# Substitutions in a minibinder against YgfZ

The target is the folate-binding protein YgfZ from unclassified Acidobacteriota.

Target sequence: MLKESYQLADDYTALHESAAIGAVAPRGQIAVAGPDRAAFLHGLLTNDTASLTAGRGCYAAWLTPQGRMLCDLHVLESGDMMLLDVPAADVDAVAARLEQFHFSEDVRIAPLTALRAIWIHGPSAPRMISSVANLAPREGAPYTEKFDAWLQYQNARVELGGVPSVIARIDQLGVPGFVIYADAQHEDEVSAALAAAGALHATPASLDATRLEAAYPIFGIDMTTDTIPLEAGIEDRAISLTKGCYVGQEVIIRVLHRGHGRIARRLVRLQVEGDTPLPGAKAFSGDREVGFMTSAAKSPRLGTLALGYLHRDFVEAGTAVDVQVGDIRARAHVNPPSTS

Starting binder sequence: MEEIERIFEEYVELLRENKGQRRKILRQLMDIIVKAFVHDDDFYEFLLENDEDDDPDYYIFDLYYGGDGDSDLDEEEFEYFVRRGRKFLKKKSQ

Predicted structure:
């Protein structure tokens, strides 16, 4: 047991009881403008972009024809463009790949390299944002100003501490979450406005602890180009089952129907006795290797938590496995699916 | 079709000769096969179902998409994959 599990840091407490600023992973942004943007993305991504109206959005994946992930995306329709939020390492590759599928469509695609994303999380985040933000009117759409009532991926233009910004509701840590997109020159001004409203700055350790408590997977860590979305348990939020065709759809649909949803491995959260396993640490049932860990953190409230892929026969809640931690194998138990 | 069968047999030899890397090599081969047969119903039968005469507790899908961490294919899994793949491709060449 880590000594720090008995002392609650101010920023960890703020994430759960107030609000704190911090990103769980580096992300970058791409603009897709033009009247054909919704239809263009609709044929490529796993979720329904054609139904998005101004101020709405969705979470999606982009897949290979084999159904493996290229990346995940937050897709935000602002009324005059779609803002794509993707892993920072993938911005240029995603933009280039979008151009490869661009033929006659009236769209314009551009990385937004001067934009910064500022994240705030916590039960007080809606109130703190309200105290420093002025919403801009949205042409042709009803105005909705209560941030605590915003839907996932709901978005709007705002002035935040006088800085022109786009804000979206995106819950990642099991508490209300918001991202503010502003010009990089104004990043410190946006952060200062949120801090003046009462937000703390979260450390990576507190962000990771809270993320593992929420069992939130990150592309580049818990999901990779080897991952099928069903393995990571993101299908309900990332995949529309009622939309038309998209790249990689056939494999997904065939697994769901002919395969009865039976996949080879599944991402689960585990309670680990002792210290945190490293990424890639193997899991065993007796002498049999049955999986591996992708991330782990010490939670002040829940103890040592890990995310990992286990063979489908070992994913039931309560299942015991042994996880490599340094020179020993530590007992771990599969947690129940995330709370709802 | 004869091109796909030639590629398959080349990869079978790579699989035979490269114990310890069979899962990686199988994935490379199957990435090619999926592109060729992504819309073929028989391909998904090959991938997600077992033959009436073979009933291991896994599917070809598990060998291709799954993996117990860094574990590799054992001899039985390798021979099963080769037998099933040859049968599938022979059916498609008729």
């Amino acid at each position: 047991m880590l000594k720090e599990s008995y002392q609650l840091a101010d920023d960890y407490t703020a994430l759960h009881e107030s609000a704190a600023i911090g990103a769980v992973a580096p992300r970058g942004q791409i603009a897709v403008a033009g009247p054909d943007r919704a239809a263009f993305l609709h044929g490529l991504l796993t979720n329904d972009t054609a139904s998005l109206t101004a101020g709405r959005g969705c979470y999606a994946a982009w897949l290979t024809p084999q159904g493996r992930m290229l990346c995940d995306l937050h897709v935000l329709e602002s009324g005059d463009m779609m803002l794509l939020d993707v892993p920072a390492a993938d911005v240029d590759a995603v933009a280039a790949r979008l151009e490869q599928f661009h033929f006659s469509e009236d769209v314009r695609i551009a990385p937004l390299t001067a934009l910064r994303a500022i994240w705030i999380h916590g039960p007080s985040a809606p109130r703190m944002i309200s105290s420093v933000a002025n919403l801009a009117p949205r042409e042709g759409a009803p105005y909705t100003e209560k941030f605590d009532a915003w839907l996932q991926y709901q978005n709007a233009r705002v002035e935040l501490g006088g800085v022109p910004s786009v804000i979206a509701r995106i819950d990642q840590l099991g508490v209300p979450g918001f991202v503010i997109y502003a010009d990089a020159q104004h990043e410190d001004e946006v952060s200062a406005a949120l801090a003046a409203a009462g937000a703390l700055h979260a450390t990576p350790a507190s962000l990771d602890a809270t993320r593992l408590e929420a069992a939130y997977p990150i592309f580049g860590i818990d999901m990779t180009t080897d991952t099928i979305p069903l393995e990571a348990g993101i299908e309900d939020r990332a995949i529309s089952l009622t939309k038309g065709c998209y790249v990689g759809q056939e494999v997904i649909i065939r697994v769901l129907h002919r395969g009865h949803g039976r996949i080879a491995r599944r991402l689960v959260r585990l309670q680990v006795e002792g210290d945190t396993p490293l990424p890639g640490a193997k899991a065993f049932s007796g002498d049999r290797e049955v999986g591996f860990m992708t991330s782990a953190a010490k939670s002040p409230r829940l103890g040592t938590l890990a995310l990992g892929y286990l063979h489908r026969d070992f994913v039931e809640a309560g299942t015991a496995v042994d996880v490599q931690v340094g020179d020993i194998r530590a007992r771990a138990h599969v947690n129940p699916p995330s709370t709802s | 079709m004869e091109e796909i069968e030639r590629i398959f047999e080349e990869y079978v030899e790579l699989l035979r000769e490269n114990k310890g890397q069979r899962r990686k090599i199988l994935r490379q081969l199957m990435d090619i096969i999926v592109k060729a047969f992504v819309h073929d119903d028989d391909f998904y039968e090959f991938l997600l179902e077992n033959d009436e005469d073979d009933d291991p507790d896994y599917y070809i899908f598990d060998l291709y998409y799954g993996g117990d961490g860094d574990s590799d294919l054992d001899e039985e899994e390798f021979e099963y994959f080769v037998r099933r793949g040859r049968k599938f491709l022979k059916k498609k060449s008729q």

All structures and outcomes described here are computed predictions, and none has been checked by experiment.

## G66Y

What happens when the starting binder's loop residue Gly66 becomes tyrosine?

The result is a predicted loss. Gly66 only grazes the target's Ala264, and with tyrosine the model cannot place the binder reliably. The loop may need glycine's small size or backbone freedom. The starting design remains the parent sequence, the basis for the next comparison.

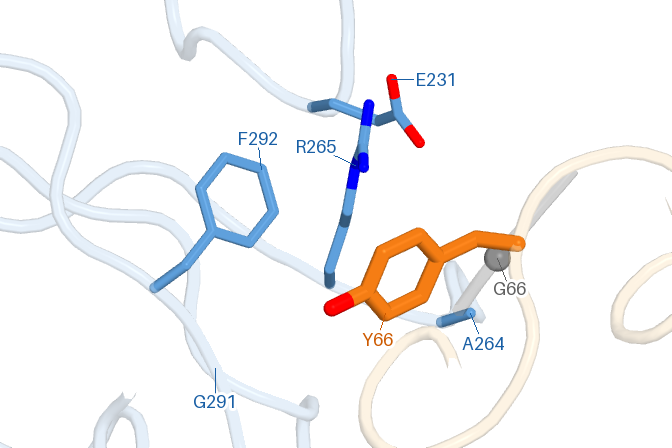
G66Y, with the old residue gray, the new one orange, and target residues including Ala264 and Arg265 blue. The close-ups each come from a single predicted structure, whose polar contacts are dashed; a bond that most other predictions lack is treated as absent in the text.

## E45A/E49S

How does the binder fare with alanine and serine replacing two glutamates?

It is far less likely to bind, by the model. In the parent, Glu49 forms a salt bridge with the target's Arg258, which Glu45 brushes. The variant has no dependable placement, possibly because that arginine needs an acidic partner, though neither substitution is tested alone.

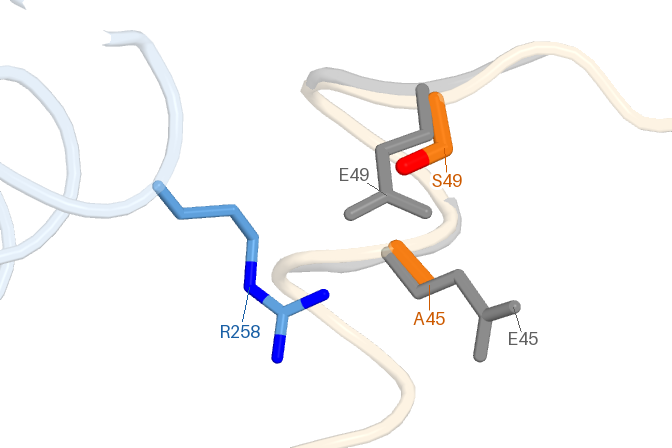
E45A/E49S overlaid on the parent's pose, near target Arg258.

## K35L/Y44W/D62E

What follows from combining leucine at 35, tryptophan at 44 and glutamate at 62?

This variant is superior by the score and becomes the parent sequence. Where Lys35 skimmed target Gln66, Leu35 rests against target Pro65. Tyr44 lay against target Glu250 and Arg254, whereas Trp44 covers Val251 and Arg254. Glu62 keeps the aspartate's contact with target Ala264 and salt bridge to Arg312.

The binder's His39 also gains contact with target Glu250 and a backbone hydrogen bond with Arg254. Better nonpolar packing is a plausible cause, but no single substitution can take the credit.

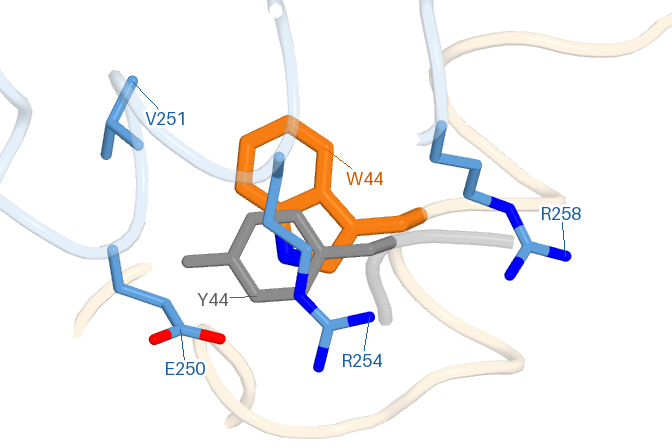
Y44W beside target Glu250, Val251 and Arg254.

## Y64K

What is the effect of lysine in place of the binder's Tyr64, in helix 4?

A large predicted loss follows. Tyr64 has a backbone hydrogen bond with target Arg68, and the variant finds no convincing position. Removing the ring while bringing positive charge near that arginine may be responsible.

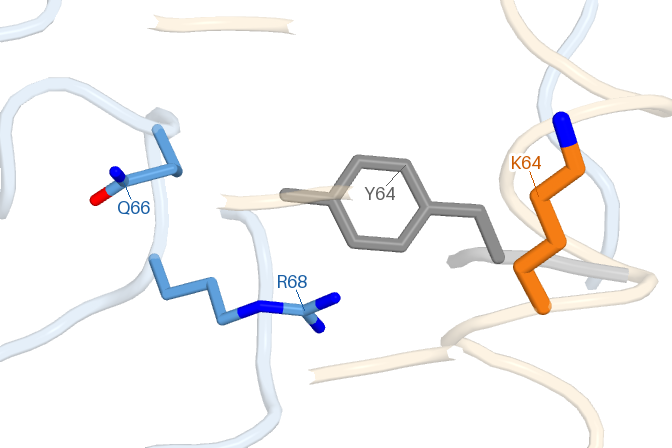
Y64K overlaid on the parent's pose, near target Gln66 and Arg68.

## D68L

How does leucine compare with aspartate at binder loop position 68?

Leucine brings a predicted gain and is carried forward. Asp68 lay against target Phe292, while Leu68 reaches target Arg265, Val290, Gly291 and His311. A nonpolar side chain seems to suit this strand surface.

Elsewhere, binder Phe61 picks up contact with target Ile263, and binder Asp70 forms a salt bridge with target Lys282, although it also nears the like-charged Glu289.

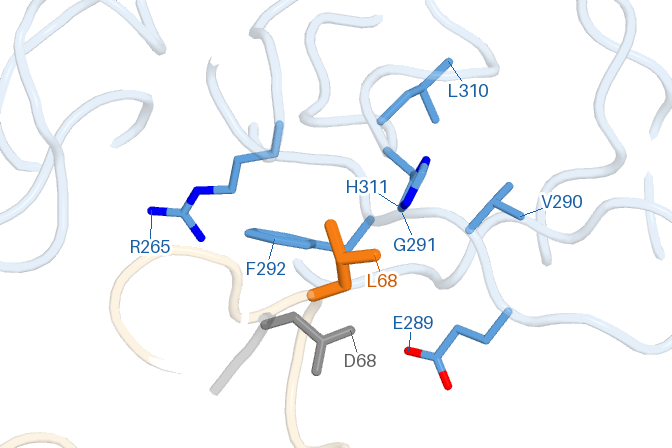
D68L among target Arg265, Val290, Gly291, Phe292 and His311.

## R27E/G66W/D70I

What comes of reversing the charge at 27 while putting tryptophan and isoleucine in the loop?

The variant is far inferior by the score, with no trustworthy bound arrangement. It removes the binder's Arg27 and Asp70, which formed salt bridges with target Asp226 and Lys282, respectively. It also adds bulk at Gly66, beside target Ala264. Any of these could contribute.

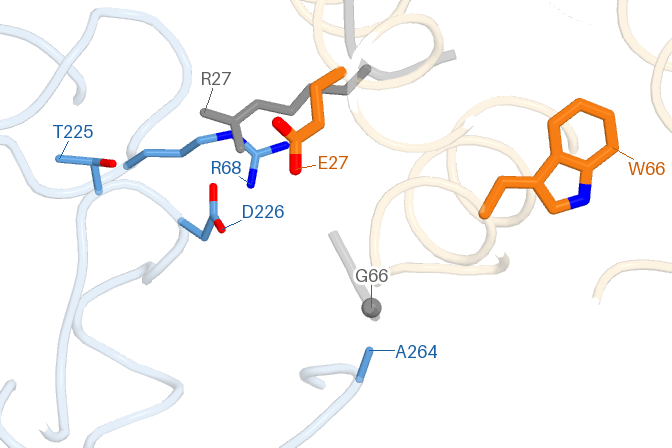
R27E/G66W overlaid on the parent's pose, near target Arg68, Asp226 and Ala264.

## R27W/E62N/G69H

How do tryptophan at 27, asparagine at 62 and histidine at 69 perform together?

They produce a large predicted loss, leaving the binder's position uncertain. In the parent, Arg27 and Glu62 pair with target Asp226 and Arg312, while Gly69 lightly touches target Glu289 and Phe292. Losing these charge pairs is a likely explanation, though histidine could also disturb the loop.

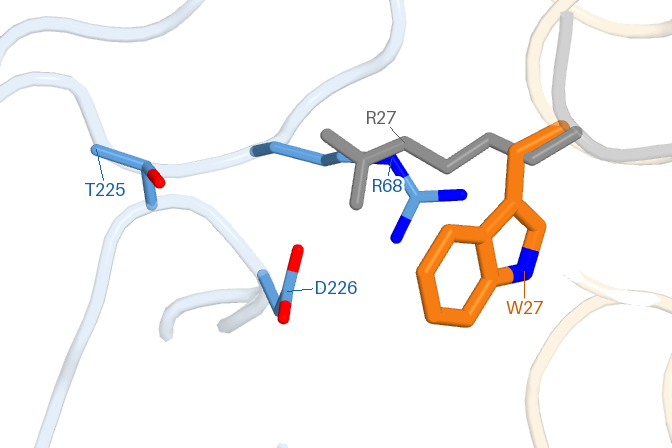
R27W overlaid on the parent's pose, near target Arg68, Thr225 and Asp226.

## E45D/E62D

What if the binder's Glu45 and Glu62 are both shortened to aspartate?

The variant is more likely to bind, by the model, and becomes the parent sequence. In helix 3, Asp45 makes a salt bridge with target Arg258, which Glu45 hardly reached. Asp62, the starting residue, retains the contacts with target Ala264 and Arg312. Binder Leu48 adds a backbone hydrogen bond with target Arg262.

The shorter acid may position its charge better at 45, but the two effects are not separated.

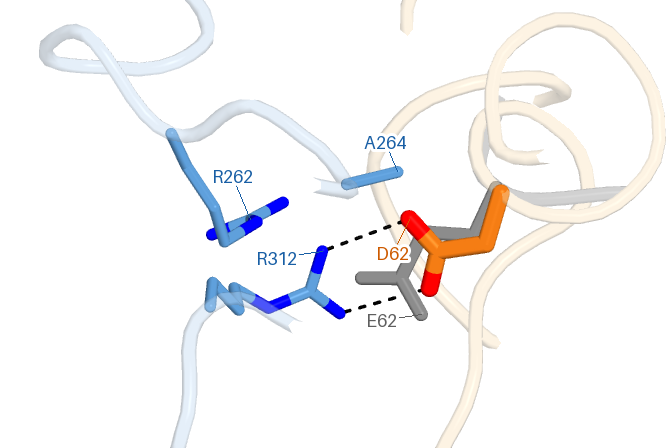
E62D beside target Arg262, Ala264 and Arg312.

## R27P/Y64K

Where does proline at 27, together with lysine at 64, leave the binder?

It ends up far inferior by the score. The parent's Arg27 pairs with target Asp226 and its Tyr64 has a backbone hydrogen bond with target Arg68, but the variant cannot be placed with confidence. Proline may distort helix 2, although Y64K alone was already very costly in an earlier parent.

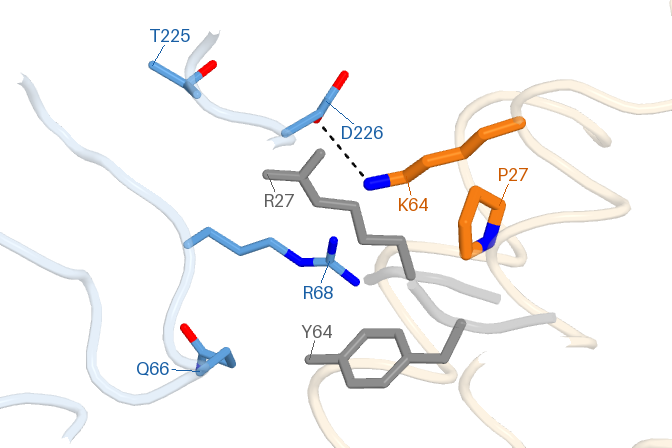
R27P/Y64K near target Gln66, Arg68 and Asp226.

## D31H/Y65W

What do histidine at 31 and tryptophan at 65 do?

Together they cause a large predicted loss, and no reliable complex emerges. The binder's Asp31 and Tyr65 both hydrogen-bond with target Gln66 through backbone atoms, and Tyr65 also nestles against target Arg68 and Ile228. Larger side chains may not fit this arrangement.

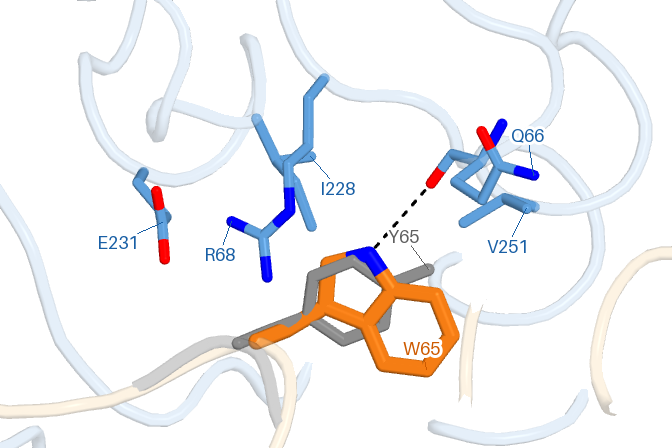
Y65W among target Gln66, Arg68 and Ile228.

## D62A

What results from trimming the binder's Asp62 to alanine?

By the model, the variant is much less likely to bind. Asp62 touches target Ala264 and forms a salt bridge with Arg312, whereas Ala62 holds no consistent contact. Binder Leu68 also loses touch with target Gly291. Since both aspartate and glutamate make the bridge, negative charge appears to be what this position needs.

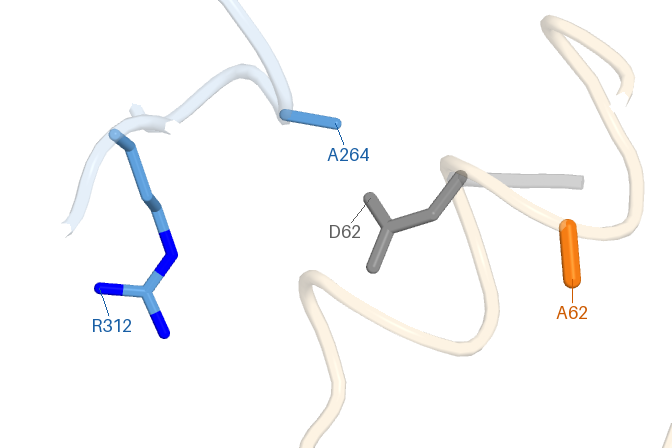
D62A beside target Ala264 and Arg312.

## L48F/L68Y/Y80D

How does the binder respond to aromatic rings at 48 and 68, plus aspartate at 80?

The combination is inferior by the score. Leu48 contacts target Arg258 and has a backbone hydrogen bond with Arg262, while Phe48 instead meets target Val255 and Gly259. Tyr68 trades leucine's contacts with target Val290, Gly291 and His311 for Phe292. The rings may fit less well. Binder position 80, in helix 5, has no lasting target contact either way, so contacts cannot explain its role.

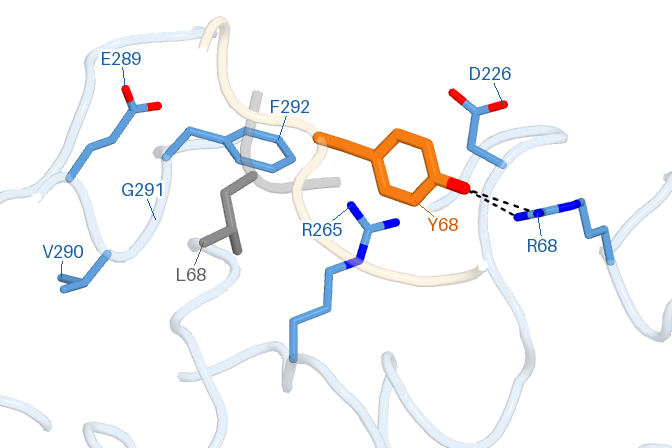
L68Y near target Val290, Gly291 and Phe292.

## R27L/D41Q/Y64R

What is the outcome with leucine at 27, glutamine at 41 and arginine at 64?

The predicted loss is large, and the binding geometry is unresolved. The binder gives up the charges that paired Arg27 with target Asp226 and Asp41 with target Arg254. Arginine at 64, like lysine, may also repel target Arg68. Their separate shares are unknown.

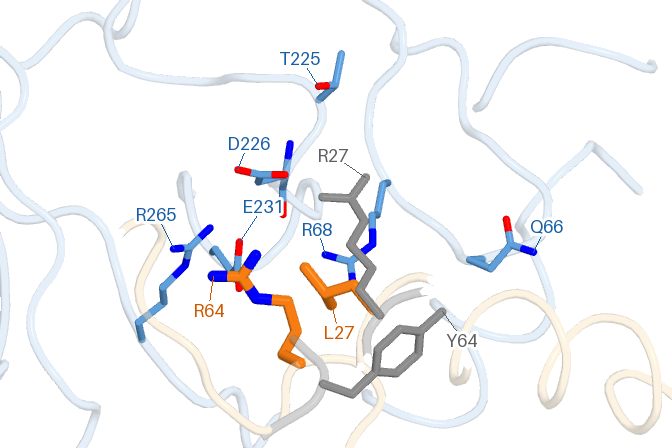
R27L/Y64R overlaid on the parent's pose, near target Gln66, Arg68 and Asp226.

## D40S/L68V/S71V

How do serine at 40 and valines at 68 and 71, all in binder loops, compare with the parent?

They make binding less likely, by the model. Ser40, like Asp40, only skims target Arg254. Val68 keeps leucine's partners and adds target Arg265. Val71 sits more firmly than serine against target Glu289, with which binder Asp70 gains a backbone hydrogen bond. Binder Leu48 loses its bond to target Arg262, but overall the contacts do not clearly explain the result.

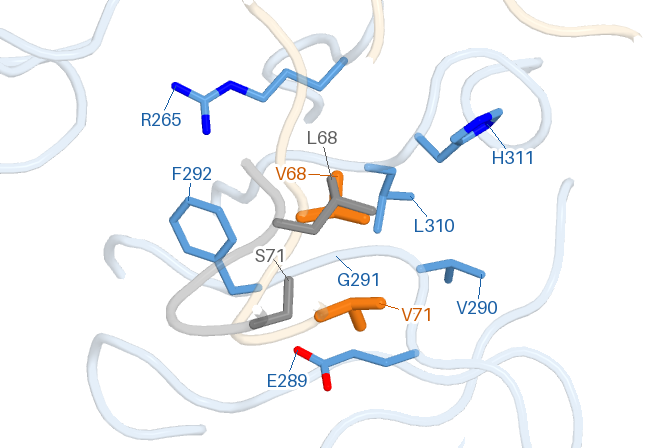
L68V/S71V near target Arg265, Glu289, Val290 and His311.

## D31Q/G66I

What happens with glutamine at 31 and isoleucine at 66?

A large predicted loss results, without a credible placement. In the parent, Asp31 touches target Gln66 and shares a backbone hydrogen bond with it, while Gly66 grazes target Ala264 and Arg265. Every variant enlarging Gly66 fares worse, suggesting limited room, though Gln31 may contribute too.

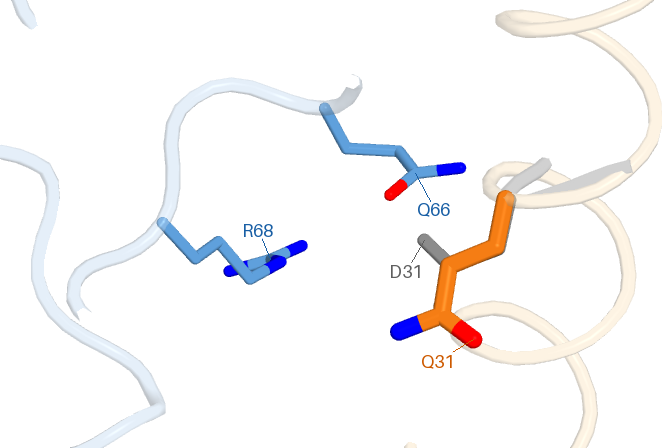
D31Q overlaid on the parent's pose, near target Gln66 and Arg68.

## K35L/Y44W/E45D/D68L

The best design carries these four substitutions. It is far superior to the start by the score, and its interface is predicted with confidence.

Final sequence: MEEIERIFEEYVELLRENKGQRRKILRQLMDIIVLAFVHDDDFWDFLLENDEDDDPDYYIFDLYYGGLGDSDLDEEEFEYFVRRGRKFLKKKSQ

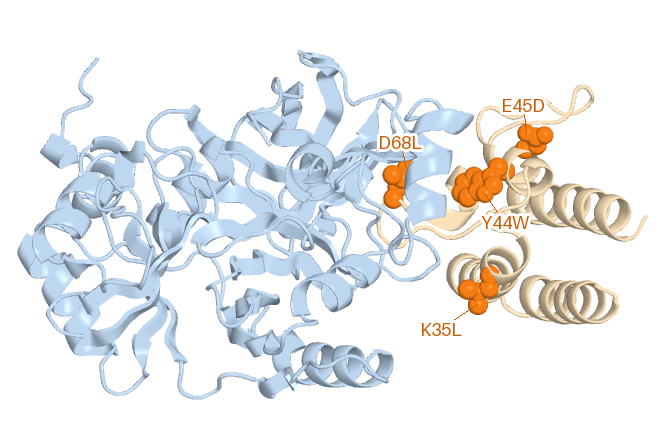
The whole final complex, with the target pale blue, the binder pale orange and side chains that differ from the start as orange spheres.

## What YgfZ wants from a binder

The predictions favor acids facing the target's basic residues: binder Asp41 at Arg254, Asp45 at Arg258, Asp70 at Lys282 and, most clearly, an acid at 62 facing Arg312. Binder Arg27 supplies the opposite pairing with target Asp226.

They also favor leucine at binder position 68 against the target's strands. With less direct evidence, they favor Leu35 on target Pro65, Trp44 on target Val251 and Arg254, and keeping the binder's Leu48 and Phe61. Binder Asp31, Tyr64 and Tyr65 hold the target loop containing Gln66 and Arg68.

The modelled results argue against enlarging the binder's Gly66, placing positive charge at 64, neutralizing 62, or removing the acids at 45 and 49 together. Replacing Arg27 also looks risky, although it is only ever changed alongside other residues.